A protein surface made mostly of loops poses an awkward chemical problem. Acidic side chains and exposed backbone groups lie beside hydrophobic residues, so a binder must cover the nonpolar parts while replacing the hydrogen bonds that the polar parts would otherwise make with water. The DUF3052 domain-containing protein presented such a site to a nanobody. All structures and binding effects described here were predicted by computation, and none was measured in an experiment.

Target sequence: MSATTTPLPRKLGLTGEIVFTVRHAPAGFAALLEAEGGTGDAIWQQTMLAPIDVVIAFHTRRDALVAEWPKLTAPLASDGAVWVAWPTHDTDPVTGSPADLSADRARAALEPLGWVPAKSCTIDETWSAARFERRQRPLRPKEAARARRGR

Starting nanobody: EVQLQASGGGFVQPGGSLRLSCAASGALFRNGVMGWFRQAPGKEREFVSAIAWNPGGRHYYADSVKGRFTISRDNSKNTVYLQMNSLRAEDTATYYCAWDRIFSDTGEYEYWGQGTQVTVSS

A model of the two together, with the target as the first chain:
Amino acid sequence: MSATTTPLPRKLGLTGEIVFTVRHAPAGFAALLEAEGGTGDAIWQQTMLAPIDVVIAFHTRRDALVAEWPKLTAPLASDGAVWVAWPTHDTDPVTGSPADLSADRARAALEPLGWVPAKSCTIDETWSAARFERRQRPLRPKEAARARRGR
Amino acid sequence: EVQLQASGGGFVQPGGSLRLSCAASGALFRNGVMGWFRQAPGKEREFVSAIAWNPGGRHYYADSVKGRFTISRDNSKNTVYLQMNSLRAEDTATYYCAWDRIFSDTGEYEYWGQGTQVTVSS
Repeated sequence: MSATTTPLPRKLGLTGEIVFTVRHAPAGFAALLEAEGGTGDAIWQQTMLAPIDVVIAFHTRRDALVAEWPKLTAPLASDGAVWVAWPTHDTDPVTGSPADLSADRARAALEPLGWVPAKSCTIDETWSAARFERRQRPLRPKEAARARRGR
Repeated sequence: EVQLQASGGGFVQPGGSLRLSCAASGALFRNGVMGWFRQAPGKEREFVSAIAWNPGGRHYYADSVKGRFTISRDNSKNTVYLQMNSLRAEDTATYYCAWDRIFSDTGEYEYWGQGTQVTVSS
């Protein structure tokens, strides 16, 4: 559940005329978005037809997330992003089995693939999420040296 | 409440053209989608084309009609058009328009119009 006044669709960037797709949504996700103000002019599509601005993917296991990653990212617009959602508590909410995905595990799995977390949110009391974006081009040597000194 | 009325069907020779219309009455869906589906006798209903109702209006086409059919809309009349060119015998079907909040290329739309018959035959 969102702990602040910002509605979930806005936190997820489902604003304006963007195109988004939701993968493996839990029951009630559409109703949750509507209860929090809806998605306005955003286009919700169920297919992976390119281009897509935002993909929201629910996963409980690291290996499943990694296996699906090429499918999630291939249709993304150049500035598109993937929200990865995982169970807040280490348990698959449908099966009761242990989940092996978390903020740290998603980051560890996706950073080697060139994707970095940019922000996070709580979807509800069951699911947490982070927005993953493509890593920008590698810094040139001079830019990298400057960044290290200014940190 | 949305009501949909499809029209414009008819008999045409192969290679000919027809324009279908779907007029909507009732509440406007700012983030809705108008889809066209068709069903030939003895076959499953299949997706043909769709257009999103948001200002940018994204278009969708089944592979079998891409390049031959064009979907468009006229917001002042709450109407969607399907221009069908280079028609083939296999395009013969009852064509239905449908409306939903979420685009899908399956037949899971909330509102359906009555069909209009398209027959392509020499």

Residues are numbered sequentially along each chain, not by an antibody scheme. In the starting model, the binder's CDR2 loop lay against target E17, V19, D41, I43 and L49 to P51. CDR3 ran alongside target W44 to T47, and CDR1 reached the backbone of target G40. Each step introduced one or two mutations into the running best and was compared with it.

The first step combined N54S and R58Y in CDR2, and predicted binding was greatly reduced. Binder N54 had hydrogen-bonded to the backbone of target D41 and rested against D41 and I43. Binder R58 had covered target V19 and P51 while bonding to the backbone of L49, A50 and P51. The variant could not be placed reliably on the target, so its contacts were unknown, and the loss could not be assigned to either mutation.

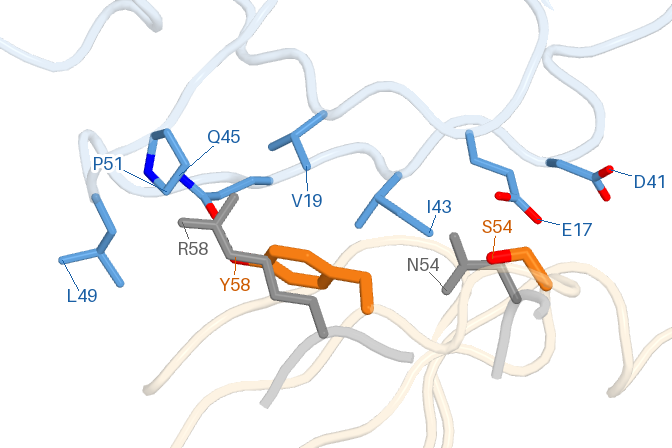
N54S and R58Y near target E17, V19, D41, I43 and P51, with old side chains in gray, new ones in orange and target residues in blue. Dashes in these pictures mark polar contacts in a single prediction; the description keeps to bonds found in a majority of the models.

F103S, in CDR3, had a strongly negative predicted effect. The backbone of binder F103 had hydrogen-bonded to that of target W44 and Q46, and the residue had packed against Q45 and T47. With serine, no dependable arrangement emerged. Serine has the same backbone groups, which suggested that a larger side chain helped hold them in register with the target.

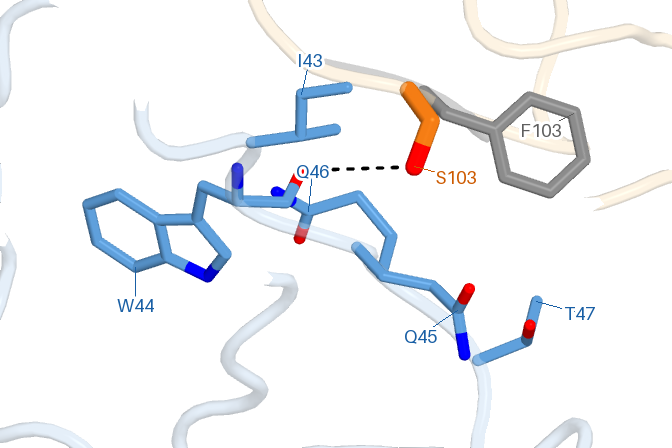
F103S beside the target segment from I43 to T47.

With R58S in CDR2, predicted binding was sharply reduced. Arginine had spanned target V19 and the L49 to P51 loop, whereas the serine variant had no well-defined position. A side chain this short probably could not reach across that surface.

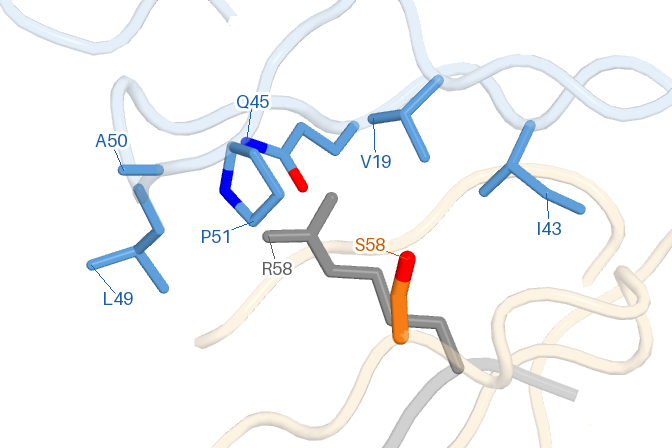
R58S with target V19, L49, A50 and P51.

The next mutation was S104V in CDR3, and its predicted effect was strongly negative. Binder S104 had only grazed target Q46, yet the valine variant gave no trustworthy complex. So slight a contact did not explain the loss, although a branched side chain might have disturbed the loop next to F103.

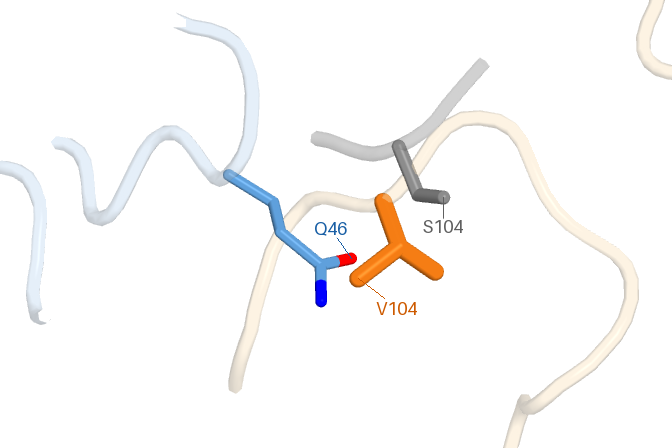
S104V next to target Q46.

F29P in CDR1 and E108N in CDR3 together improved predicted binding. Neither position touched the target steadily before or after, but binder R30 gained a salt bridge to target D41. Proline may have restrained CDR1 in a shape that presented its neighbor to the acid, and removing a negative charge may have suited an acidic site. The step did not separate these possibilities, and both mutations were carried forward.

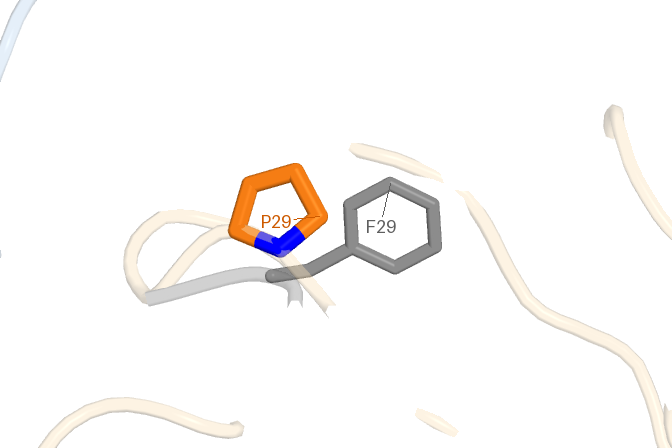
F29P, with no target residue close enough to be drawn.

D105L, in CDR3, reduced predicted binding. The aspartate had made only marginal contact with target T47. Leucine settled against both T47 and L49, but binder F103 lost its own packing on T47. The added hydrophobic contact appeared to come at a neighbor's expense, and the mutation was not kept.

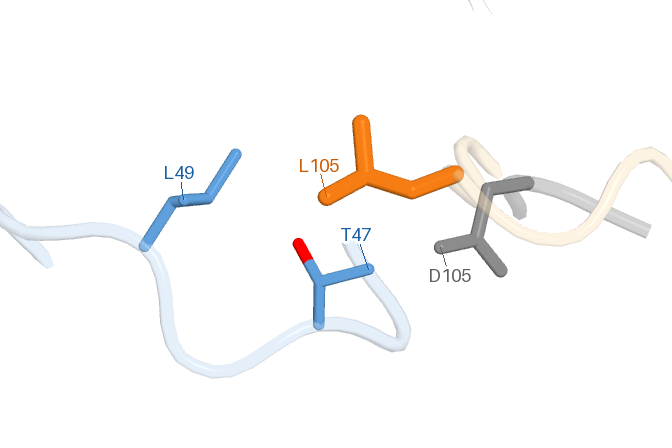
D105L with target T47 and L49.

When R58K in CDR2 was paired with I102V in CDR3, predicted binding was greatly reduced. Binder R58 had touched target V19 and bonded to the backbone of L49 to P51, while I102 had leaned on target W44 and Q46. The variant's placement was uncertain. Lysine preserves charge but lacks arginine's broad, flat hydrogen-bonding group, and valine offers less surface than isoleucine. Either seemingly conservative mutation could have been responsible.

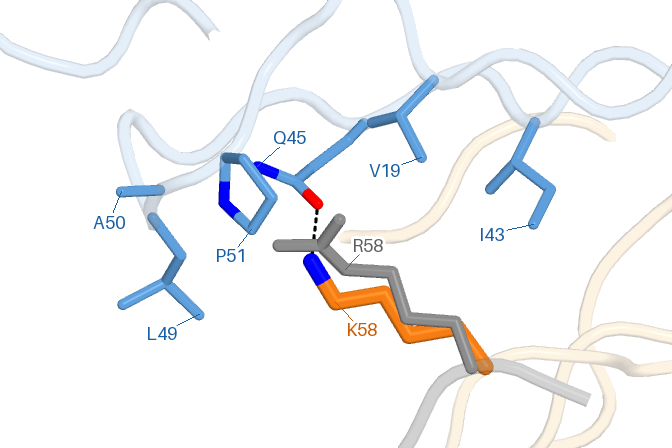
R58K near target V19, L49, A50 and P51.

For R30K in CDR1 with A52P in CDR2, the predicted effect was strongly negative. Binder R30 had supplied the salt bridge to target D41, and A52 had sat against target I43. No reliable complex was obtained afterward. Lysine might have met the acid less well, or proline might have distorted the start of CDR2, but neither was tested alone.

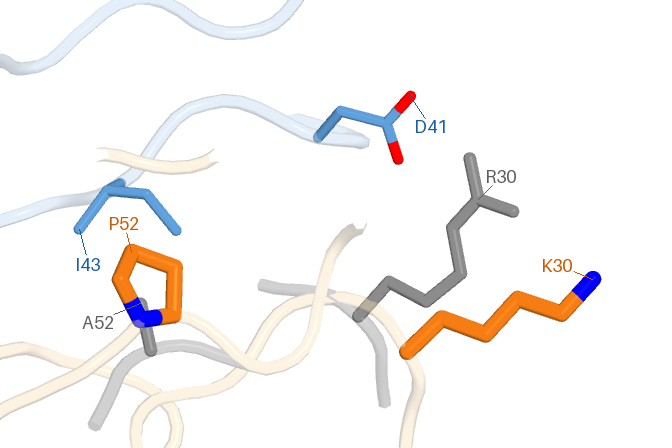
R30K and A52P with target D41 and I43.

N31L in CDR1 and P55R in CDR2 reduced predicted binding by a large margin. Binder N31 had skimmed target T39, G40, A42 and I43, and leucine packed more closely, on G40 and D41. Binder P55 had rested on target E17, which arginine scarcely reached despite its complementary charge. The salt bridge from binder R30 to target D41 also disappeared. These losses plausibly outweighed the new packing, whichever mutation caused them.

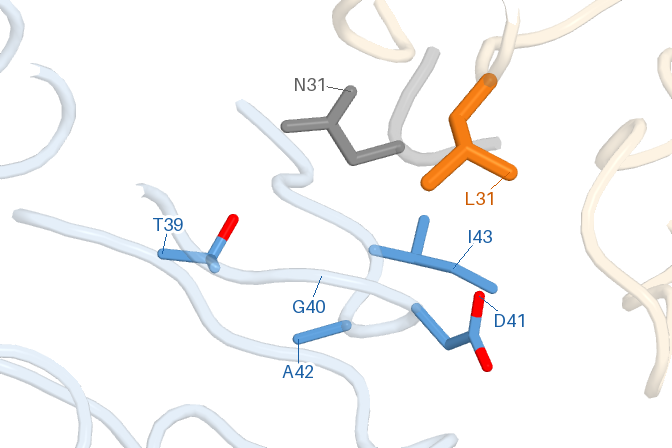
N31L beside the target segment from T39 to I43.

The adjacent CDR2 mutations P55A and G56S had a positive predicted effect. Alanine kept the packing on target E17, and its backbone took over the hydrogen bond to E17 previously made by binder G56. Proline, which has no backbone NH, cannot donate such a bond. The new S56 only brushed target E17 and V19.

The surrounding interface shifted as well. Binder R30 added a salt bridge to target E17, binder N31 came against target D41, and binder V33 met target I43. In exchange, packing was lost between binder A52 and target I43 and between binder N54 and target D41, and R58 gave up its bond to the backbone of target A50. Fuller engagement of E17 was a likely source of the net gain, and both mutations entered the running best.

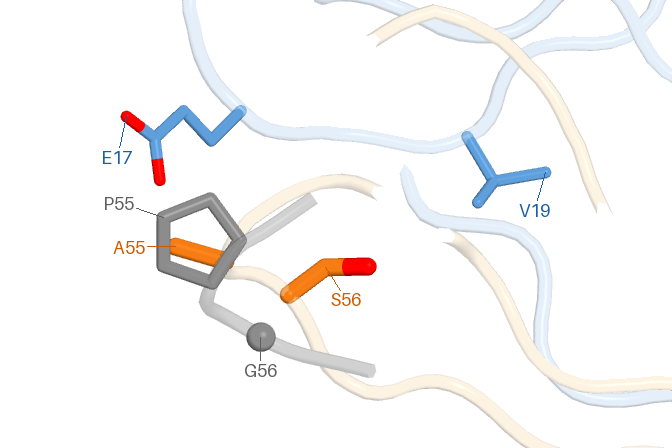
P55A and G56S near target E17 and V19, with the old binder laid onto the new pose.

S56D, in the same loop, greatly reduced predicted binding. Serine had been in glancing contact with target E17 and V19, and the aspartate variant could not be positioned with confidence. Repulsion between the new carboxylate and E17 was a reasonable inference.

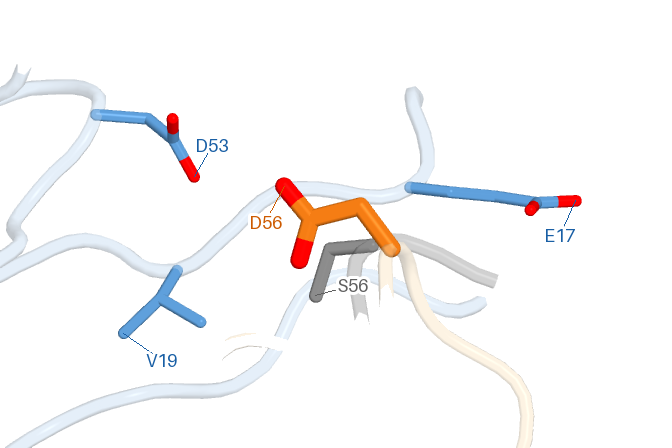
S56D near target E17, V19 and D53, with the variant laid onto the earlier design's pose.

Combining A52G in CDR2 with D105N in CDR3 had a strongly negative predicted effect. Glycine, like alanine, lay at the fringe of target I43, and asparagine packed on target T47 as aspartate had. Binder Y60 even gained packing against target Q45. The contacts did not account for this result.

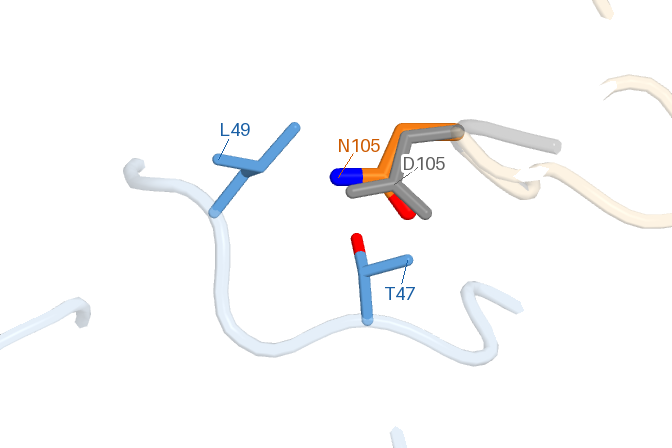
D105N with target T47 and L49.

With N54Y and S56D together in CDR2, predicted binding was reduced. Tyrosine retained the asparagine's packing on target E17 and I43 and its bonds to the backbone of I18 and D41, adding packing on I18 and a bond to the backbone of I43. Binder D56 had no lasting contact, however, and packing was lost between binder A55 and target E17 and between binder R30 and target D41. The setback was smaller than with S56D alone, suggesting that tyrosine partly offset an unfavorable acid. Neither mutation was retained.

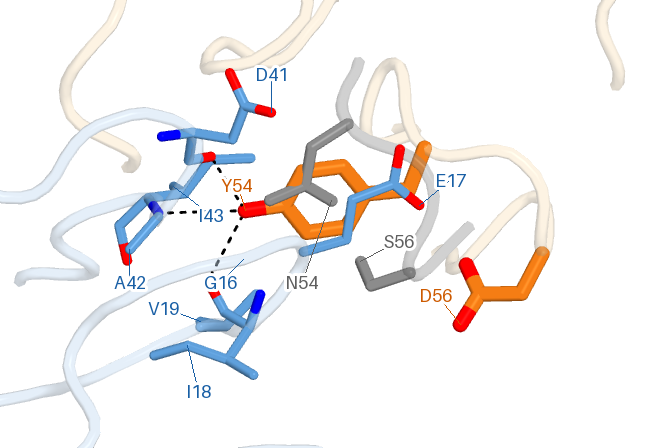
N54Y and S56D with target E17, I18, V19, D41 and I43.

The CDR3 pair R101M and F103Q had a negative predicted effect. Binder R101, which had formed a salt bridge with target E34 in the starting design, by now only grazed I43, and methionine made no stable contact. Glutamine at 103 preserved the backbone pairing with target W44 and Q46 and the packing on Q45, and it added a hydrogen bond to T47.

Elsewhere, binder N31 gained contact with target G40, and binder A52 with target I43. Binder R30, V33 and F47, however, lost their packing on target D41, I43 and L49, respectively. A local hydrogen bond apparently did not repay these wider losses, although the share due to each mutation was unknown.

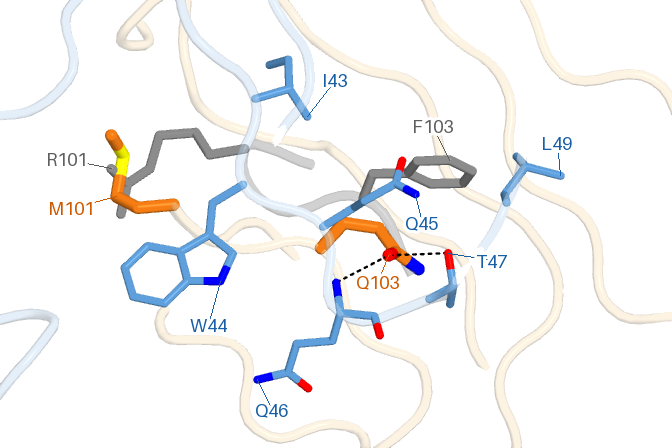
R101M and F103Q with target I43 to T47 and L49.

R58Y, made alone in CDR2, improved predicted binding and was kept. In the running best, arginine had packed on target V19 and P51 and formed a salt bridge with D53. Tyrosine maintained the contacts with V19 and P51, and both packed against and hydrogen-bonded to D53. Its ring probably suited the nonpolar valine and proline while its hydroxyl served the acid, so a positive charge was not required here. The same mutation had accompanied a large predicted loss in the first step, a difference that could have reflected N54S or the mutations accumulated since.

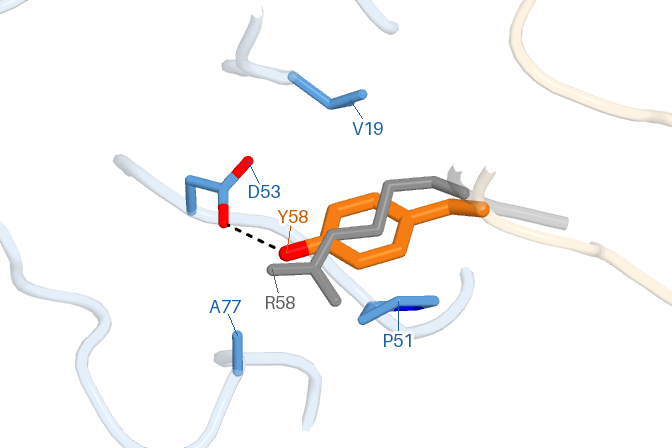
R58Y with target V19, P51, D53 and A77.

The best design overall carried F29P, P55A, G56S, R58Y and E108N. Its predicted binding was greatly improved over the start, and its interface was modelled with confidence.

Final nanobody: EVQLQASGGGFVQPGGSLRLSCAASGALPRNGVMGWFRQAPGKEREFVSAIAWNASGYHYYADSVKGRFTISRDNSKNTVYLQMNSLRAEDTATYYCAWDRIFSDTGNYEYWGQGTQVTVSS

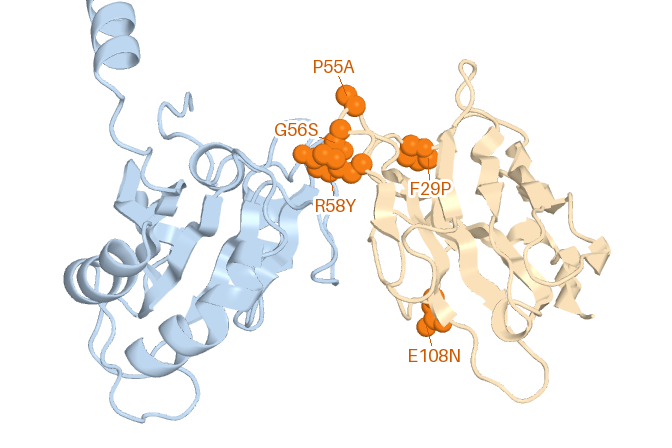
The whole final complex, with the target in pale blue, the binder in pale orange and side chains that differ from the start as orange spheres.

The predictions favored a binder that met the target's acids with hydrogen-bond donors and covered the nonpolar residues between them. Around target E17 and D41, this meant arginine at binder position 30, a small residue with a free backbone NH at 55, and a neutral residue such as serine at 56. Binder position 54 appeared to need a side chain able to bond to the backbone of target I18 and D41. At binder position 58, a large, flat side chain with a polar tip suited target V19, P51 and D53, with tyrosine preferred in the final setting.

Along target I43 to P51, the favored designs kept binder F103 paired with the backbone of W44 and Q46, flanked by binder I102 and D105. Binder V33 covered target I43, and framework F47 and Y60 covered target L49, with Y60 also bonding to Q45 and the backbone of P51. The pair P29 and N108 was favored without steady contact of its own. The predictions argued against serine at 58 or 103, an acid at 56, valine at 104 and leucine at 105, and more generally against gaining a contact at one position by dislodging those of its neighbors.